Engineer: What surface of the target does this antibody Fv cover? The target is identified only as a secreted protein, and its sequence may be a single domain.

Target: MKRVVFLLGIFISTASNAQSITTHRYNCGEFRLEMIENSMSKINGEFVTSQKIAALGSGGMKMDMTLMPASNGKMYGFEYIHPDGSKKRWLNVELIRRDMDAPRLIGSFDCKKISD

Starting Fv: VH: QVQLQQSDAELVKPGASVKISCKASGYTSVFRAIHWAKQKPEQGLEWIGYIDLETGETKYNEKFKGKATLTADKSSSTAYMQLNSLTSEDSAVYFCKRFLDIHWGQGTTLTVSS VL: DIQMTQSPASLSVSVGETVTITCRASENINRLLAWYQQKQGKSPQLLVYAADDLADGVPSRFSGSGSGTQYSLKINSLQSEDFGSYYCQHLKNSPTTFGGGTRLEIK

Predicted starting complex, target first:
Amino acid sequence: MKRVVFLLGIFISTASNAQSITTHRYNCGEFRLEMIENSMSKINGEFVTSQKIAALGSGGMKMDMTLMPASNGKMYGFEYIHPDGSKKRWLNVELIRRDMDAPRLIGSFDCKKISD
Amino acid sequence: QVQLQQSDAELVKPGASVKISCKASGYTSVFRAIHWAKQKPEQGLEWIGYIDLETGETKYNEKFKGKATLTADKSSSTAYMQLNSLTSEDSAVYFCKRFLDIHWGQGTTLTVSS
Amino acid sequence: DIQMTQSPASLSVSVGETVTITCRASENINRLLAWYQQKQGKSPQLLVYAADDLADGVPSRFSGSGSGTQYSLKINSLQSEDFGSYYCQHLKNSPTTFGGGTRLEIK
Repeated sequence: MKRVVFLLGIFISTASNAQSITTHRYNCGEFRLEMIENSMSKINGEFVTSQKIAALGSGGMKMDMTLMPASNGKMYGFEYIHPDGSKKRWLNVELIRRDMDAPRLIGSFDCKKISD
Repeated sequence: QVQLQQSDAELVKPGASVKISCKASGYTSVFRAIHWAKQKPEQGLEWIGYIDLETGETKYNEKFKGKATLTADKSSSTAYMQLNSLTSEDSAVYFCKRFLDIHWGQGTTLTVSS
Repeated sequence: DIQMTQSPASLSVSVGETVTITCRASENINRLLAWYQQKQGKSPQLLVYAADDLADGVPSRFSGSGSGTQYSLKINSLQSEDFGSYYCQHLKNSPTTFGGGTRLEIK
């Protein structure tokens, strides 16, 4: 019975959802990565088609993303890696092949945070 | 089908500047930066840098800073490379390309002659 | 900057022979290497990326190999249309430098 009272629209409208959407932006070679709070990331302005986030210790993370650009029909993988306790972060760029082989690394780019 | 169409050959005098264009046609993809390379007669290829056609963000080979200036016109999907203070060492074919695309631009021949 | 040393500079061979072109990087480039073919008067075209993956439309007589600092392009059963210049390029970091090239001439 208690769950009904806490779902009041006042609570949902106040703080967390619409007022502040945090976006972290990085330049990783020629790729701009945008990590958007509660949303899919963007690579060069295009929303990724899938993403999976994993913690690396208490302060690091790994994000695996898939993007299928409409123009060439190929599927690309993007793997963001930030080890725990490191200032180093990078983006691995991969070609995902239809024959079920492992993705093929085609680039690896250090990332620099862009001022918002 | 994305194509890169470069501007015509140029014949210029030493000390002048020249601006070479590379127009991208077709649909935009995640590989939207235009890379530039130089090929001198009987010599190999040198990477000059790239420009992001959407944001204008650039990266230069240090060797070409001051010689080359990369710009873009987003509305026409055109990248430009300006070469300054031309000498005979700048006589070359200049290519534009995208990251790991099979086909490059057709090349623009620059001849610097007194 | 990563230096790419390509050899041989030129090679004269007959149709049907097997050719190997090598590139050595001054440091580990983690298989981030492309090979290009350039026919006389034309733009370069991609043959191989990621050290050993053939670009679309490239005949299977071409193959790439290598890891670390040592890489090779192999052409089996050379055809008359295969002569021209060949270049490697590392894609590890900026500047992405090219090898000096190999001119492949048919005897």

Analyst: It covers several strands and their neighbouring loops. The heavy chain, HC, lies over E30, F31, N44 and Y76, while the light chain, LC, follows the strand around R104 to G107. Binder residues carry HC or LC and are numbered sequentially along each chain; unlabelled residues are the target's. All structures and binding effects here are computed predictions, not measurements.

Engineer: With the starting design as the reference, what does HC Y50F + LC L32Y do?

Analyst: HC Y50 hydrogen-bonds to the G29 backbone and rests on E30, and LC L32 lies against L105, I106 and G107. The candidate scores far below the reference, with no reliable bound structure. Losing the hydroxyl could cost a hydrogen bond, or the new tyrosine could crowd the strand, but the two effects can't be separated.

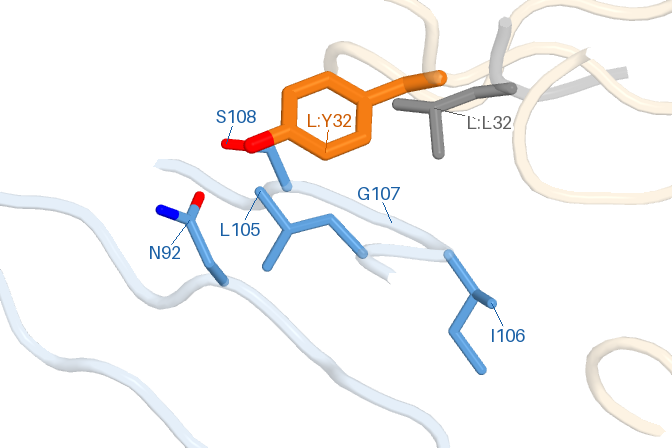
LC L32Y is shown near target N92 and L105 to S108, with the old side chain gray, the new one orange and target residues blue. In every panel, a dashed line is a polar contact in that particular model; the description keeps to bonds found in a majority of the models.

Engineer: What about HC F31V, in CDR-H1?

Analyst: HC F31 meets two target rings, F31 and Y76. Valine brings a large predicted loss, and the model can't place the Fv with confidence. The short side chain probably cannot span that aromatic pair.

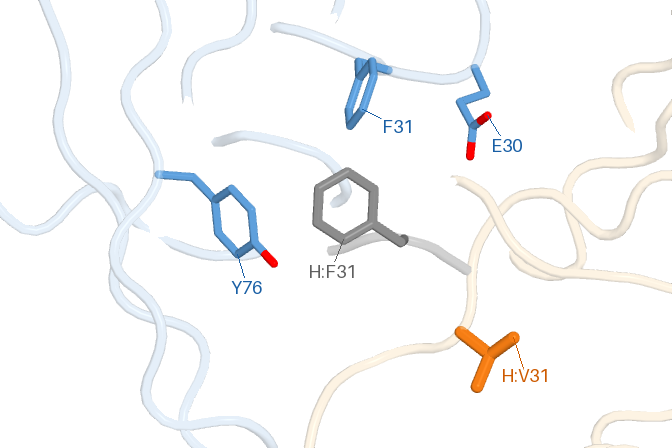
HC F31V is overlaid on the reference pose beside target E30, F31 and Y76.

Engineer: And LC L32I?

Analyst: This CDR-L1 leucine covers L105 to G107. With isoleucine, the Fv is predicted to bind more tightly, and it becomes the reference. LC I32 keeps those contacts and adds S108. Elsewhere, HC V30 reaches F78, and HC F99 reaches target F31 and V93. Branching nearer the backbone may suit this strand and let both chains settle more closely.

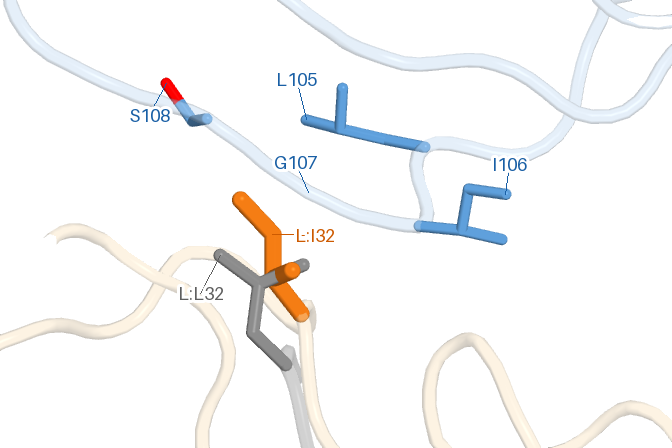
LC L32I is shown against target L105, I106, G107 and S108.

Engineer: How does HC F31V fare with LC I32 in place?

Analyst: It again removes the ring that meets target F31 and Y76. The candidate is far less likely to bind, by the model, and has no dependable pose. The extra packing elsewhere apparently can't make up for that ring.

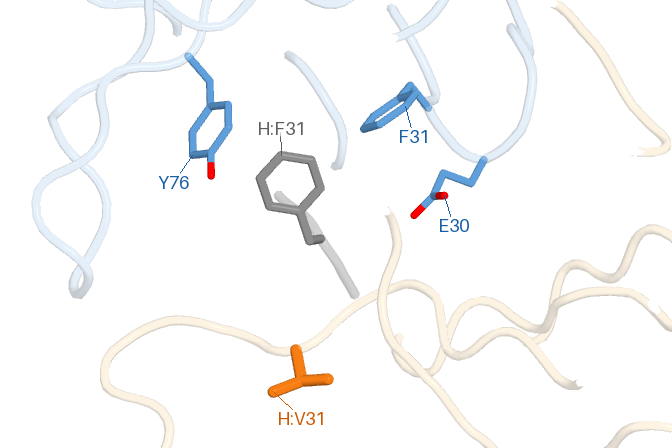
HC F31V is laid onto the updated reference pose near target E30, F31 and Y76.

Engineer: What happens with HC S29D + LC N93M?

Analyst: HC S29 only grazes E46, whereas LC N93, in CDR-L3, hydrogen-bonds to D110 and the S108 backbone. The pair scores about level with the reference and isn't kept. HC D29 touches A70 and hydrogen-bonds to S71, but LC M93 gives up the asparagine's bonds, and LC L91 loses its backbone bond to S108. A gain on one chain may cancel a loss on the other.

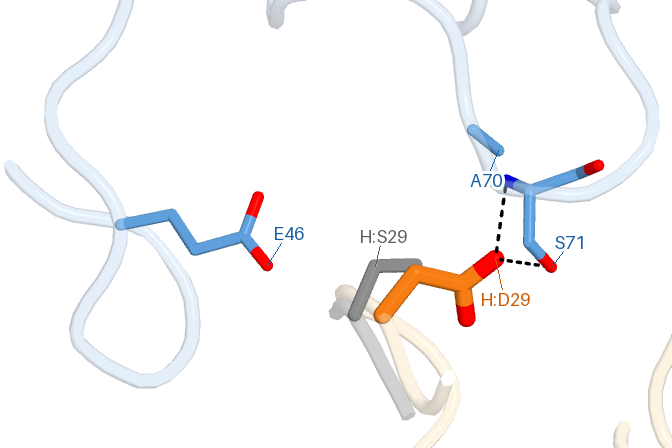
HC S29D is shown with target E46, A70 and S71.

Engineer: And HC S29H alone?

Analyst: The serine has just that faint contact with E46 to lose. Histidine is predicted to impair binding. It merely brushes S71, while HC V30 leaves F78, HC F99 leaves V93, and the LC L91 backbone bond goes. The ring may shift the loop without offering anything in return.

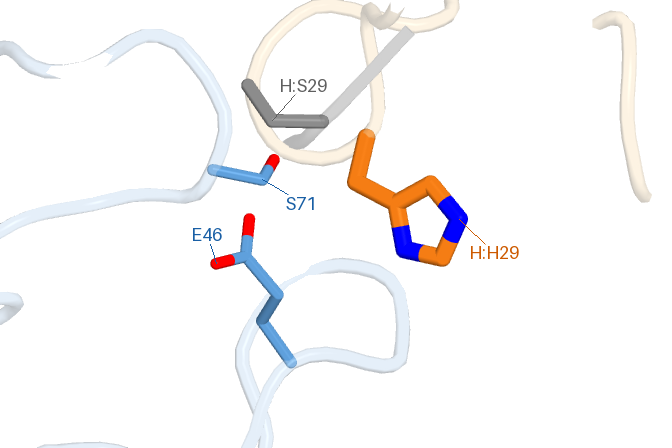
HC S29H is shown near target E46 and S71.

Engineer: What does LC T96W do in CDR-L3?

Analyst: The threonine hardly reaches F109. Tryptophan gives a predicted loss, although it does lie against F109. The heavy chain's hydrogen bonds around E30 and N44 rearrange, with HC Y50 losing its bond to the E30 backbone. Making room for the large ring may cost more than the new contact supplies.

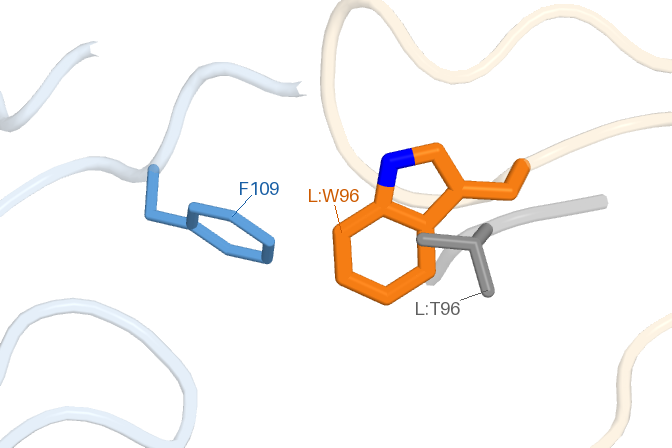
LC T96W is shown beside target F109.

Engineer: In the same loop, what about LC L91D?

Analyst: LC L91 pairs its backbone with that of S108. The candidate is predicted to bind much more weakly. The aspartate only skims G107, S108 and F109, the backbone bond is gone, and HC F99 loses target F31 and V93. A charge partly shielded from water, with no partner, could be unsettling the loop.

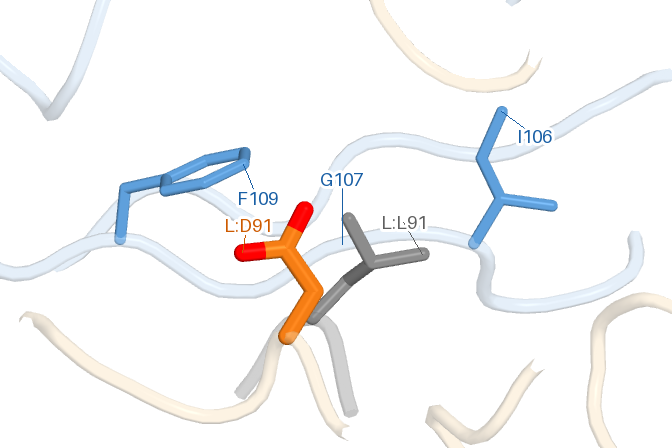
LC L91D is shown with target I106, G107 and F109.

Engineer: How about HC A33K?

Analyst: This CDR-H1 alanine sits against E30. Lysine scores far below the reference, and no trustworthy pose emerges. A positive charge beside glutamate sounds attractive, but HC H35, HC Y50 and HC F99 already surround E30, so there is probably no room.

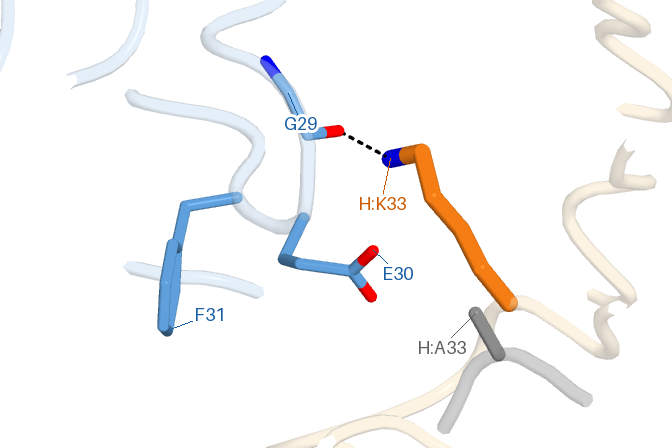
HC A33K is shown near target G29, E30 and F31.

Engineer: What does the model make of HC F31L?

Analyst: The phenylalanine bridges target F31 and Y76. Leucine is a predicted loss, though a smaller one than valine. It holds on to target F31 but misses Y76, which suggests that this position needs the ring's reach as well as its hydrophobicity.

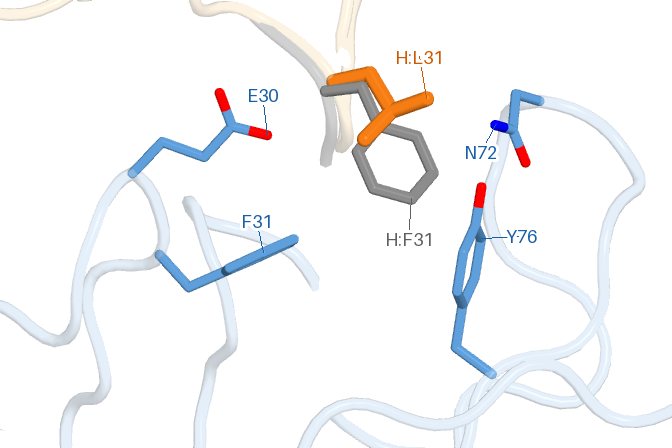
HC F31L is shown among target E30, F31, N72 and Y76.

Engineer: And LC D53Q, in CDR-L2?

Analyst: In the reference, the aspartate lies against R104 and forms a salt bridge with it. Glutamine is predicted to bind more weakly. It touches M100 and R104 but makes neither a salt bridge nor a hydrogen bond, so the missing polar link to the arginine is a likely cause.

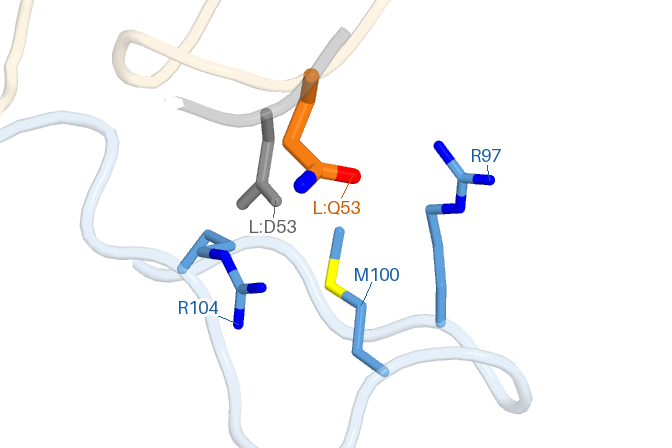
LC D53Q is shown with target R97, M100 and R104.

Engineer: What about HC I102E, in CDR-H3?

Analyst: The isoleucine has no lasting contact with the target. This candidate scores above the reference and replaces it, so HC I102E is carried forward with LC L32I. The glutamate makes no consistent contact in this structure either, so the contacts don't explain the gain.

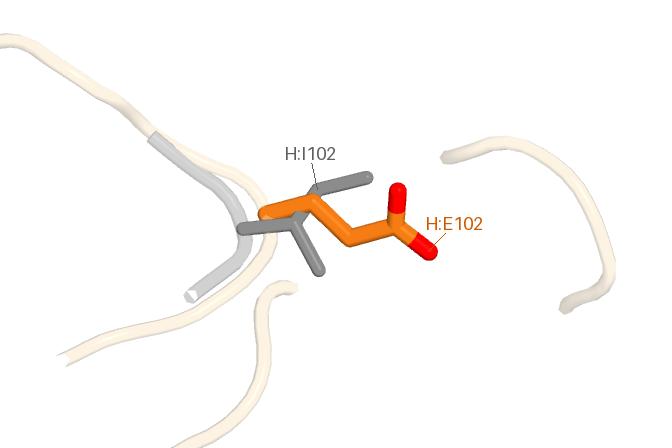
HC I102E is shown with no target residue near enough to draw.

Engineer: Nearby, what does HC L100E do?

Analyst: HC L100 rests on I106. Glutamate here is predicted to impair binding severely. It leaves I106 for Y76, and its neighbour HC F99 loses target F31 and V93. This hydrophobic patch probably tolerates a charge poorly.

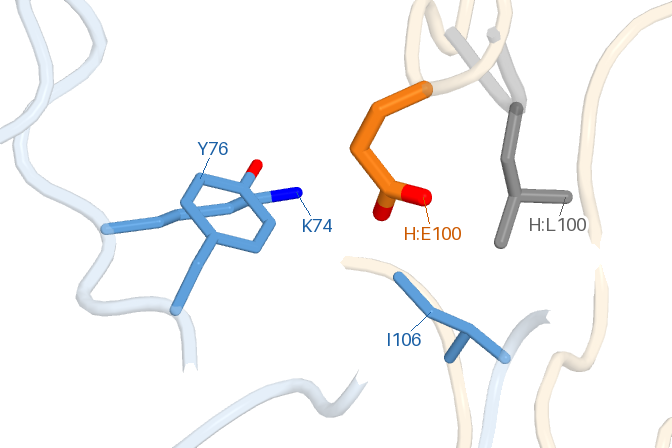
HC L100E is shown with target K74, Y76 and I106.

Engineer: How does HC E57R + LC D53N compare?

Analyst: In the current reference, HC E57 in CDR-H2 scarcely meets N27, and LC D53 forms salt bridges with R97 and R104. The pair brings a predicted gain and becomes the reference. HC R57 lies along N27 and hydrogen-bonds to the backbones of G29 and E30. LC N53 gives up the salt bridges but, unlike glutamine, hydrogen-bonds to R104. The salt bridge from LC D56 to K74 also goes. Arginine's reach to the backbone may outweigh those losses, but neither mutation can be credited alone.

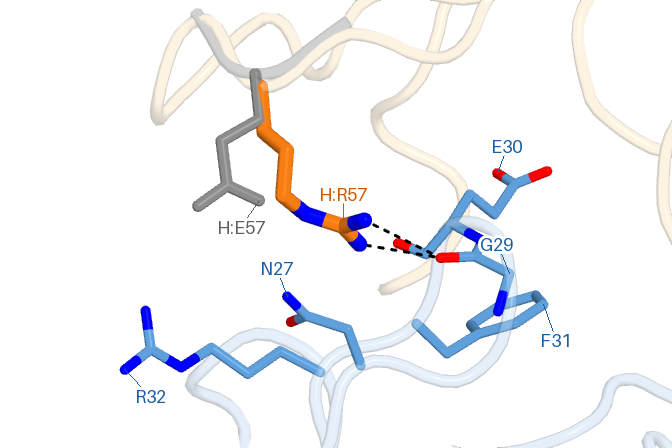
HC E57R is shown beside target N27 and G29 to R32.

Engineer: And HC A33L?

Analyst: The alanine is still tucked against E30. With leucine, the Fv is much less likely to bind, by the model. Leucine also touches E30, but HC V30 moves off I43, L67 and F78 and onto Y76. As with lysine, size is the likely problem, here seeming to displace CDR-H1.

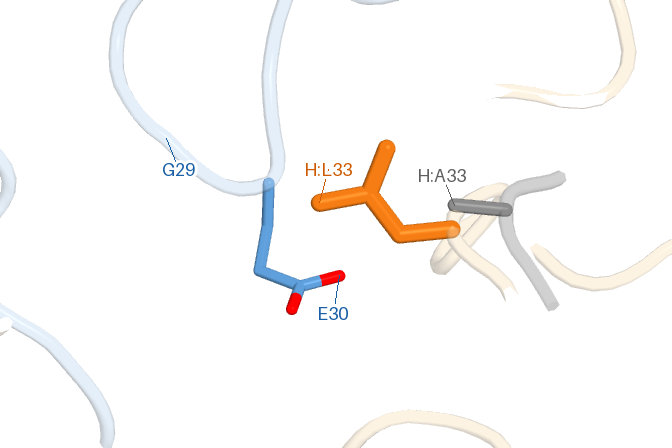
HC A33L is shown next to target G29 and E30.

Engineer: Which design comes out best overall?

Analyst: The one carrying HC E57R + HC I102E + LC L32I + LC D53N. It scores far above the start, and its interface is predicted with confidence. In this structure HC E102 forms a salt bridge with K74, which is absent when that mutation first appears.

Final Fv: VH: QVQLQQSDAELVKPGASVKISCKASGYTSVFRAIHWAKQKPEQGLEWIGYIDLETGRTKYNEKFKGKATLTADKSSSTAYMQLNSLTSEDSAVYFCKRFLDEHWGQGTTLTVSS VL: DIQMTQSPASLSVSVGETVTITCRASENINRILAWYQQKQGKSPQLLVYAADNLADGVPSRFSGSGSGTQYSLKINSLQSEDFGSYYCQHLKNSPTTFGGGTRLEIK

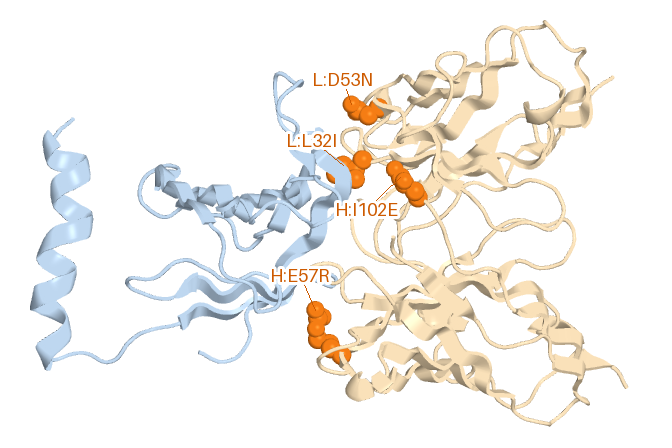
The whole final complex is shown with the target pale blue, the binder pale orange and the side chains that differ from the start as orange spheres.

Engineer: So what does this target want from a binder?

Analyst: The predictions favor a hydrophobic centre: phenylalanine at HC 31 spanning target F31 and Y76, HC F99 and HC L100 over I106, and isoleucine at LC 32 along L105 to S108. Around E30, they favor a small alanine at HC 33, with HC H35 and HC Y50 supplying hydrogen bonds. LC L91 and LC N93 pair with the S108 backbone.

At the rim, the best-scoring design is polar. It combines an arginine at HC 57, reaching the G29 and E30 backbones, with an asparagine at LC 53, bonding to R104, and it places a glutamate at HC 102 near K74.

The predictions disfavor added bulk at HC 33 or LC 96, histidine at HC 29, smaller aliphatic side chains at HC 31, glutamine at LC 53, and acids at HC 100 or LC 91. A new contact counts for little in the model if the surrounding ones give way to make it.